User: The target is a UPF0033 domain-containing protein from Flammeovirga: MESPELKKLDCSSLNCPMPIVKIAKAIKTMEIGEQVEVVATDPAFKADVEAWIRKTGHKMISFVEEGKSKTTVIEKTK

The starting antibody Fv, numbered sequentially along each chain, is: VH: QVQLVQSGAEVKKPGASVKVSCKAFGYTFTSSRMHWVRQAPGQGLEWVGWIYPTTGETNYAQKFQGRVTMTRDTSISTAYMELSRLRSDDTAVYYCARFVDFEPGFPIWGQGTMVTVSS VL: DIQMTQSPSSVSASVGDRVTIACRASESIDDFLNWYQQRPGKAPQLLIYAADDLQSGVPSRFSGSGSGTDFTLTINSLQPEDFATYYCQQDYSVHYTFGGGTKLEIK

Predicted structure:
Amino acid sequence: MESPELKKLDCSSLNCPMPIVKIAKAIKTMEIGEQVEVVATDPAFKADVEAWIRKTGHKMISFVEEGKSKTTVIEKTK
Amino acid sequence: QVQLVQSGAEVKKPGASVKVSCKAFGYTFTSSRMHWVRQAPGQGLEWVGWIYPTTGETNYAQKFQGRVTMTRDTSISTAYMELSRLRSDDTAVYYCARFVDFEPGFPIWGQGTMVTVSS
Amino acid sequence: DIQMTQSPSSVSASVGDRVTIACRASESIDDFLNWYQQRPGKAPQLLIYAADDLQSGVPSRFSGSGSGTDFTLTINSLQPEDFATYYCQQDYSVHYTFGGGTKLEIK
């Protein structure tokens, strides 16, 4: 029942595709079932991360927008 | 295959403007930013800016702010870069370039457009 | 803007040599650094992205290393087709910048 510690990535101030690049690198170092919280501000981020999720098969747990800030939680599934 | 094809060479006088086109083939034009990079003869590479075709949003290098305008026509998968108030040191090859998938860097470049500014 | 300084500006080497090219950023850019090869009269070609990731189709004799401010491109066992100019480029900030280039001449 214990959740893995939530890893956090701050991708604010990065241009697309760099937030996705950081997510992909972080996922490589994670165990299956671990989650990462990602914050980004690039206007393309939602579309990019959704496309990346479809391509990789990882799981998007949540996506929340507040102003320009976009926060998503992603779980490694493979 | 993914390909970027640019408009032909231009010769301009100082004070004029130039508009270079870059037509995309073999991918969804709106899926990634289009970047512009220039190279003066015998010199290094210089990033000019980008346009995001989905929204038309742009970002320009400080040096070009106020003189460069990037636009696109999504119906023909074409990006444009216009540089105004040309001067002789704007003589360069202008490239369009883009990343592929979600990997950084520019694996795809246009063939380049020579712009010559002379009196 | 983040300034990228390459060294040396040119290097001469023989086929089979190991060549190392340096790139220094004026501030930390994590691993957000790309390397390009440009042959005369041609558009640049991507070699390395994210400091050490090899682009598809690039020979394994090319490698990148570094993080933060100091980065290196290494060519093991130099080949005649490696005669070109090499550029580093950061994509950490909203405004991208290139290094000044390193011209590799084969003796």
């Amino acid at each position: 029942m214990e959740s893995p510690e939530l890893k956090k990535l701050d991708c604010s101030s990065l241009n697309c595709p760099m937030p996705i690049v950081k997510i992909a690198k972080a996922i490589k170092t994670m165990e299956i079932g671990e989650q990462v919280e990602v914050v980004a501000t690039d206007p393309a981020f939602k579309a990019d991360v959704e496309a990346w999720i479809r391509k990789t098969g990882h799981k998007m747990i949540s996506f929340v927008e507040e102003g320009k800030s976009k926060t998503t939680v992603i779980e490694k599934t493979k | 295959q993914v390909q970027l094809v640019q408009s032909g060479a231009e010769v301009k006088k100082p004070g004029a403007s130039v508009k270079v086109s870059c037509k995309a083939f073999g991918y969804t034009f709106t899926s990634s930013r289009m970047h512009w990079v220039r190279q003066a003869p015998g010199q290094g590479l210089e990033w000019v800016g980008w346009i995001y075709p989905t929204t038309g949003e742009t970002n320009y290098a400080q040096k070009f702010q106020g003189r460069v305008t990037m636009t696109r026509d999504t119906s023909i998968s074409t990006a444009y870069m216009e540089l105004s108030r040309l001067r002789s040191d704007d003589t360069a090859v202008y490239y369009c370039a883009r990343f592929v998938d979600f990997e950084p860097g520019f694996p795809i470049w246009g063939q380049g457009t020579m712009v010559t500014v002379s009196s | 803007d983040i300034q990228m300084t390459q060294s040396p500006s040119s290097v001469s080497a023989s086929v089979g040599d190991r060549v190392t090219i340096a790139c220094r950023a004026s501030e930390s850019i994590d691993d957000f650094l790309n390397w390009y090869q440009q042959r005369p009269g041609k558009a640049p070609q991507l070699l390395i992205y994210a400091a050490d990731d090899l682009q598809s189709g690039v020979p394994s004799r090319f490698s990148g290393s570094g993080s933060g401010t100091d980065f290196t491109l290494t060519i093991n066992s130099l080949q005649p087709e490696d005669f070109a100019t090499y550029y580093c480029q950061q994509d950490y900030s909203v405004h991208y910048t290139f290094g000044g280039g390193t011209k590799l001449e084969i003796k």

Expert: All structures and binding outcomes here are computed predictions, not measurements.

User: In the first round, what does VH F99→N do to binding?

Expert: Nothing notable; predicted binding holds steady. In CDR-H3, the phenylalanine rests against C16 and P17 of a target loop. The smaller, polar asparagine reaches only P17, and VL V94 stops packing against target N15. These losses appear tolerable here, and the starting design remains the parent sequence.

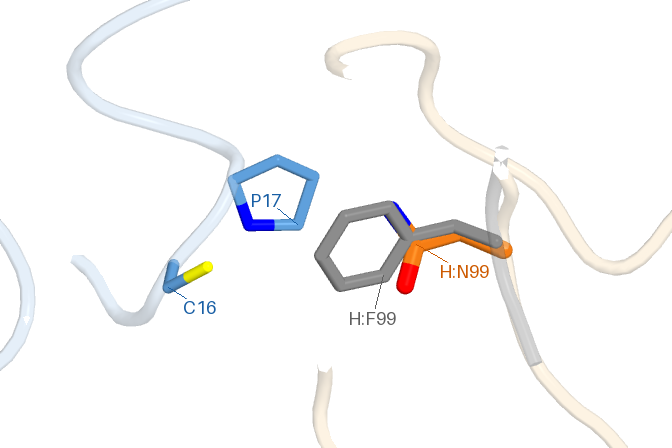
VH F99→N beside target C16 and P17, with the old side chain gray, the new one orange and target residues blue. The close-ups each come from a single predicted structure, whose polar contacts are dashed; only those that persist from model to model count as bonds in the text.

User: Predict the consequence of VL F32→K, A50→Q and V94→H for target engagement.

Expert: Probably much weaker engagement, so none is kept. In the parent sequence, VL F32 lies against target L14, M18 and K22, VL A50 grazes target K25, and VL V94 makes a backbone hydrogen bond to target N15. The variant cannot be placed reliably. A lysine near target K22 could be repelled, but any of the replacements might be responsible.

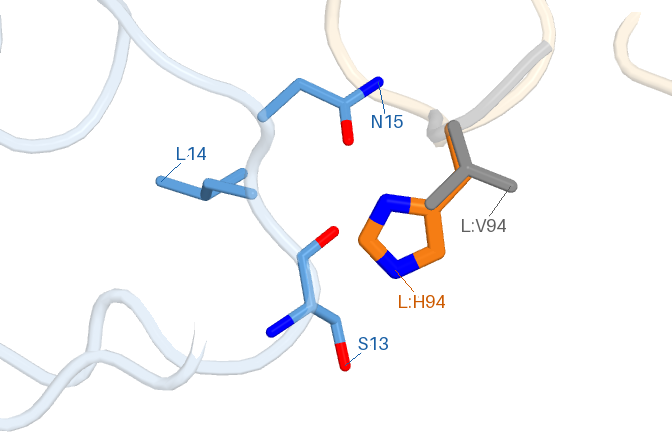
VL V94→H near target S13, L14 and N15, with the variant laid onto the earlier pose.

User: What's VH P104→I likely to do to binding?

Expert: Likely diminish it sharply, so proline stays. This CDR-H3 residue sits against M18 and V21 on a target helix, and with isoleucine no dependable binding mode emerges. Isoleucine suits such a hydrophobic patch chemically, so its extra bulk may be the difficulty.

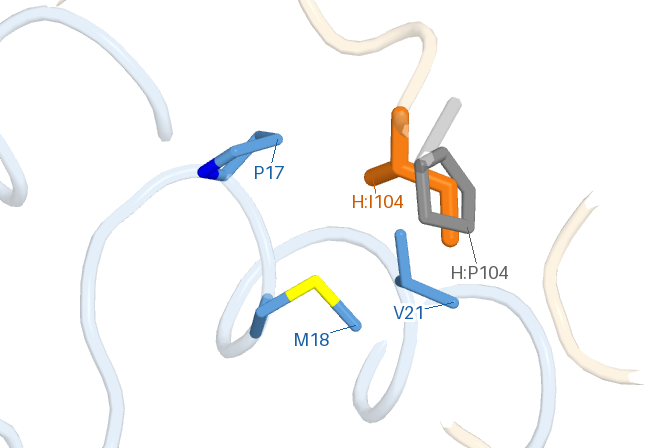
VH P104→I beside target P17, M18 and V21.

User: Is complex formation favoured or disfavoured by VH F102→V with VL A50→T and V94→K?

Expert: Neither; predicted formation is about the same, and the parent sequence stands. Valine at VH 102 keeps the ring's contacts with target I20, D48 and W52 but misses A51. VL T50 meets target V21, while VL K94 only brushes target N15. Salt bridges appear from VH E103 to target K55 and VL D30 to target K22, and VH R33 hydrogen-bonds to the target C16 backbone. Gains may offset losses.

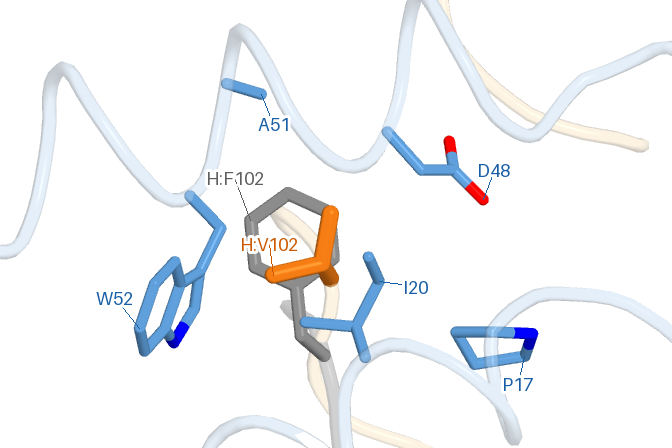
VH F102→V among target I20, D48, A51 and W52.

User: Does the variant with VH F99→Y, VH P104→T and VL F32→L bind more tightly than the parent sequence?

Expert: No, predicted binding is essentially unchanged, and nothing carries forward. VH Y99 still covers target C16 and P17. VH T104 retains target M18 and V21, suggesting that another compact residue can stand in for proline. VL L32 holds target M18 but gives up L14 and K22, while VL D30 gains a salt bridge to that lysine.

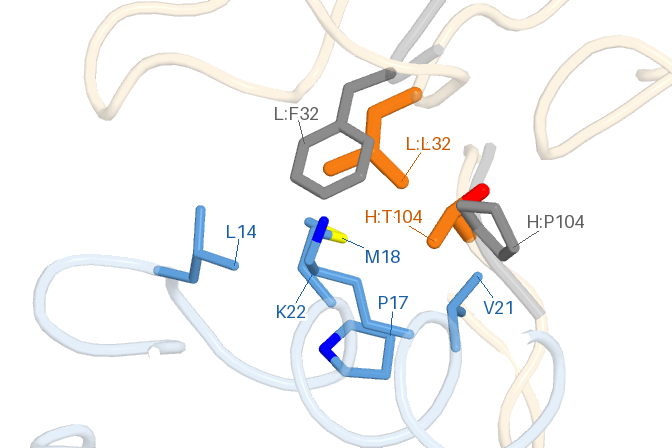
VH P104→T and VL F32→L with target L14, M18, V21 and K22.

User: Explain how VL F32→E changes binding.

Expert: It leaves predicted binding about as is. This CDR-L1 glutamate still touches target M18 and trades the ring's packing on L14 and K22 for a salt bridge to K22. Packing also lapses between VH P104 and target M18, and between VL V94 and target N15. The charge pair seems only to compensate, and phenylalanine stays.

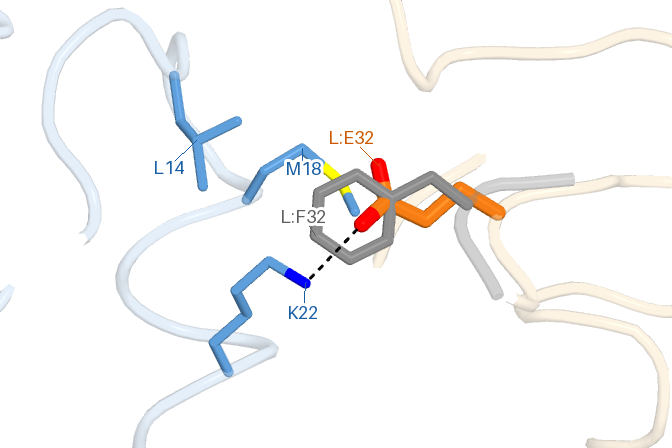
VL F32→E beside target L14, M18 and K22.

User: What do VH R33→A, VL D91→Q and VL H95→S do to binding?

Expert: They strengthen predicted binding, giving a new parent sequence. In CDR-H1, alanine forfeits the arginine's salt bridge to target D42 and only skims C16. However, VH H35 now hydrogen-bonds to the target C16 backbone, and VH W50 packs against that cysteine and hydrogen-bonds to target N15. In CDR-L3, position 91 still contacts target M18, and position 95 has no lasting contact either way. VL F32 and V94 lose packing on target K22 and N15, respectively. The interface seems to resettle, though this round cannot assign the credit.

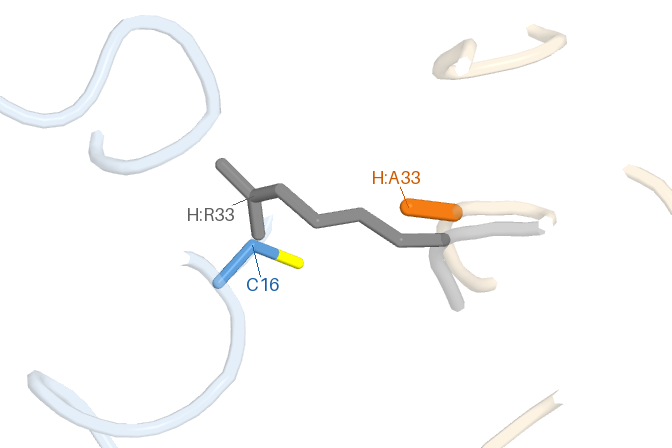
VH R33→A near target C16, with the old binder laid onto the new pose.

User: Predict the consequence of VH A33→Y for target engagement.

Expert: Probably no change in engagement. Tyrosine reaches across target C16, D42 and A44, hydrogen-bonding to D42 and the A44 backbone. Meanwhile, VH H35 and W50 lose their recently gained contacts with target C16 and N15. One set of interactions apparently substitutes for another, and the parent sequence keeps alanine.

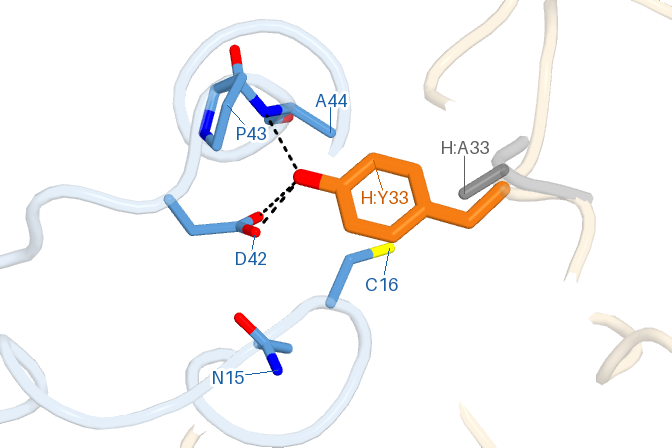
VH A33→Y with target C16, D42 and A44, the old binder laid onto the new pose.

User: What are VH Y52→N, VH F102→Y and VL Q91→S likely to do to binding?

Expert: Likely diminish it greatly, so all are dropped. In the parent sequence, VH Y52 of CDR-H2 lies along target A44, A47 and D48, hydrogen-bonding to D48 and the A47 backbone. VH F102 nestles among target I20, D48, A51 and W52, and VL Q91 meets target M18. The variant has no trustworthy pose. Shorter side chains may sacrifice packing, and the added hydroxyl may be awkward to bury, but these effects cannot be separated.

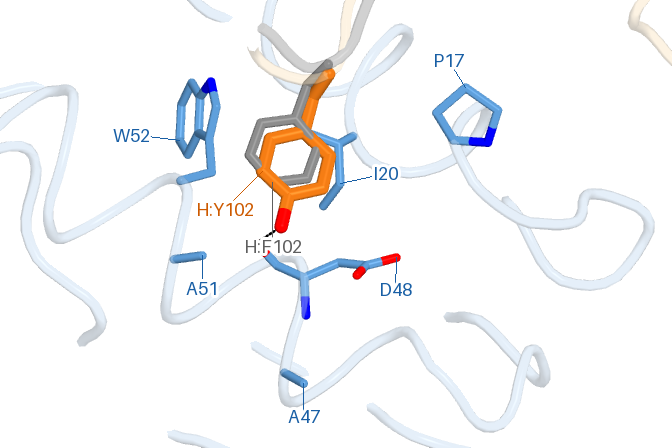
VH F102→Y among target I20, D48, A51 and W52.

User: Is complex formation favoured or disfavoured by VH F99→H with VL Q91→D and Y92→W?

Expert: Strongly disfavoured in the prediction, so the parent sequence stands. VH H99 keeps target P17 but loses C16, and VL D91 puts a charge against target M18. VL W92 packs against target L14, which the tyrosine only grazes. VH H35 loses its hydrogen bond to target C16, and VL V94 loses its packing and backbone hydrogen bond with target S13. No replacement can be blamed individually from this result.

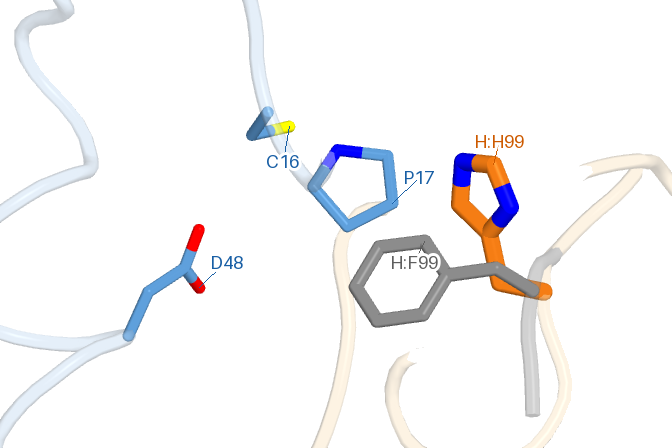
VH F99→H near target C16, P17 and D48.

User: Does VH F99→N alone, on the current parent sequence, give tighter binding?

Expert: No; predicted binding is weaker, and it is not kept. Asparagine again holds target P17 without C16. This time, VH H35 and W50 also lose their hydrogen bonds to target C16 and N15, and W50 its packing on C16. The starting design lacks those contacts, which may be why the same replacement costs nothing notable there.

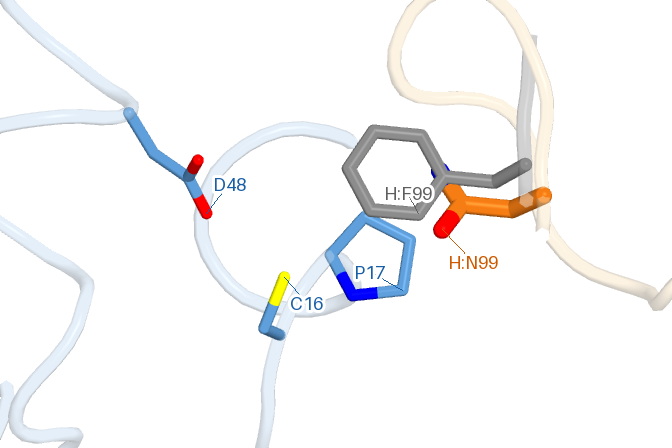
VH F99→N near target C16, P17 and D48.

User: Explain briefly how VL Q91→D alone changes binding.

Expert: It erodes predicted binding severely, so glutamine stays. Both residues touch target M18, but with aspartate the hydrogen bonds from VH H35 and W50 to the target disappear, along with W50's packing on target A44. A short, charged side chain is plausibly harder to bury against methionine than a neutral amide. This replacement could by itself account for the decline seen alongside VH F99→H and VL Y92→W.

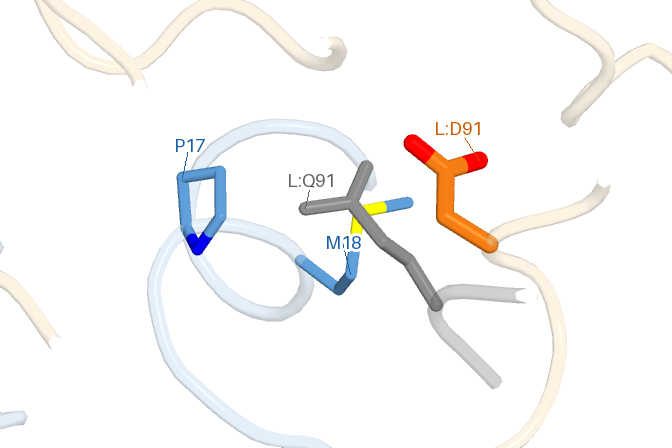
VL Q91→D beside target P17 and M18.

User: What do VH A33→Y, VH F99→N and VL S95→H together do to binding?

Expert: They strengthen predicted binding, and this becomes the parent sequence. VH Y33 again spans target C16, D42 and A44 with its hydrogen bonds, VH N99 touches only target P17, and VL H95 makes no stable contact. VH W50 shifts its packing from target C16 and A44 to N15, VH Y52 gains target P43, and VH H35 loses its hydrogen bond.

Alone, the tyrosine is neutral and the asparagine unfavourable. Perhaps tyrosine covers target C16 where asparagine leaves room, although VL H95 may also contribute indirectly.

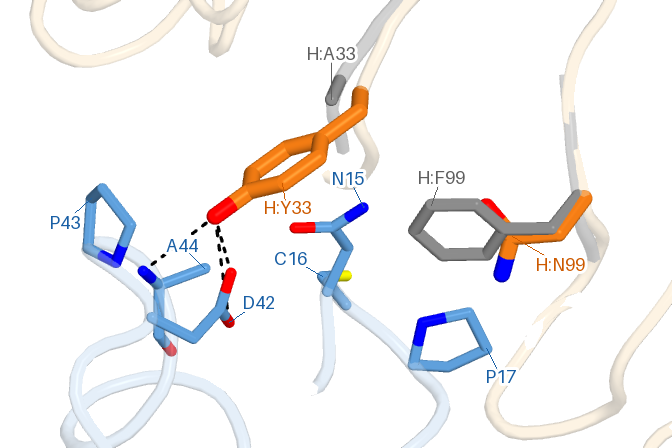
VH A33→Y and F99→N with target C16, P17, D42 and A44, the old binder laid onto the new pose.

User: Predict the consequence of VH E57→W, VH D101→K and VL S93→L for target engagement.

Expert: Probably weaker engagement, so none carries forward. VH W57 in CDR-H2 meets target P43, as the glutamate does. VH D101 grazes target P17 and K55, whereas lysine grazes A51, possibly repelled by K55. VL 93 stays peripheral. VH Y33 turns from target A44 towards N15, VH F102 gains target K55, and VL V94 loses its backbone hydrogen bond to target N15. The disturbed hydrogen bonds may matter, but the responsible replacement is unclear.

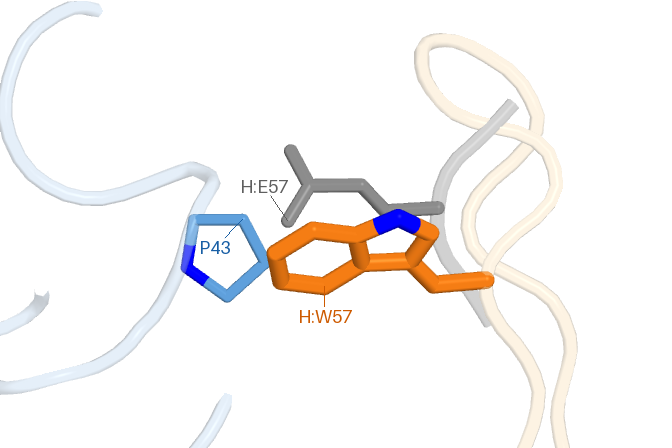
VH E57→W beside target P43.

User: What's VL V94→L likely to do to binding?

Expert: Likely enhance it, and leucine enters the parent sequence. This CDR-L3 residue keeps valine's packing on target S13 and backbone hydrogen bond to N15, and adds a backbone-to-backbone hydrogen bond with S13. Since leucine's side chain cannot make that bond, it presumably helps by positioning the loop.

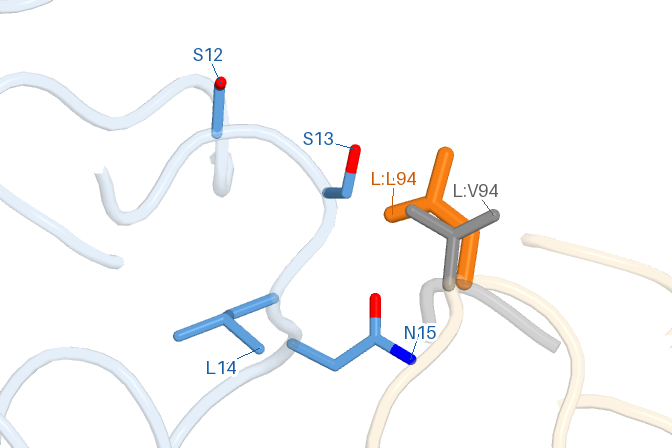
VL V94→L beside target S12, S13, L14 and N15.

User: Which design ranks highest overall, and what does this target want from a binder?

Expert: The best combines VH R33→Y and F99→N with VL D91→Q and V94→L. Its predicted binding is far better than the starting design's, with moderate confidence in the modelled interface. Its sequence is: VH: QVQLVQSGAEVKKPGASVKVSCKAFGYTFTSSYMHWVRQAPGQGLEWVGWIYPTTGETNYAQKFQGRVTMTRDTSISTAYMELSRLRSDDTAVYYCARNVDFEPGFPIWGQGTMVTVSS VL: DIQMTQSPSSVSASVGDRVTIACRASESIDDFLNWYQQRPGKAPQLLIYAADDLQSGVPSRFSGSGSGTDFTLTINSLQPEDFATYYCQQQYSLHYTFGGGTKLEIK

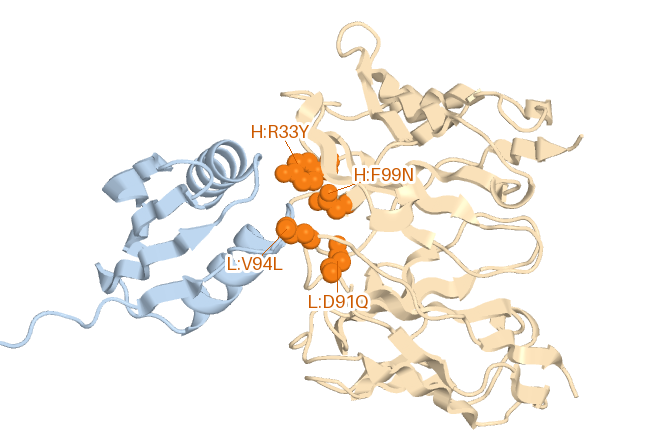
The whole final complex, with the target pale blue, the binder pale orange and side chains that differ from the start as orange spheres.

The predictions favour uncharged packing around the target's helices: glutamine at VL 91 against M18, a compact residue at VH 104 against M18 and V21, and a hydrophobic one at VH 102 among I20, D48, A51 and W52. Acidic residues suit the nearby lysines, with VL D31 pairing with target K25 and VL 32 accepting glutamate as well as phenylalanine.

Along the target's loops, they favour aromatic packing supported by hydrogen bonds. VH Y33 covers target C16, D42 and A44, though its gain appears only together with VH N99 and VL H95. VH W50 and Y52 flank target P43, and VL L94 holds target S13 and N15 through backbone hydrogen bonds.

The clearest things to avoid are aspartate at VL 91 and isoleucine at VH 104. Lysine at VL 32 or VH 101, near the target's own lysines, is also suspect, although those predictions come only from combined replacements.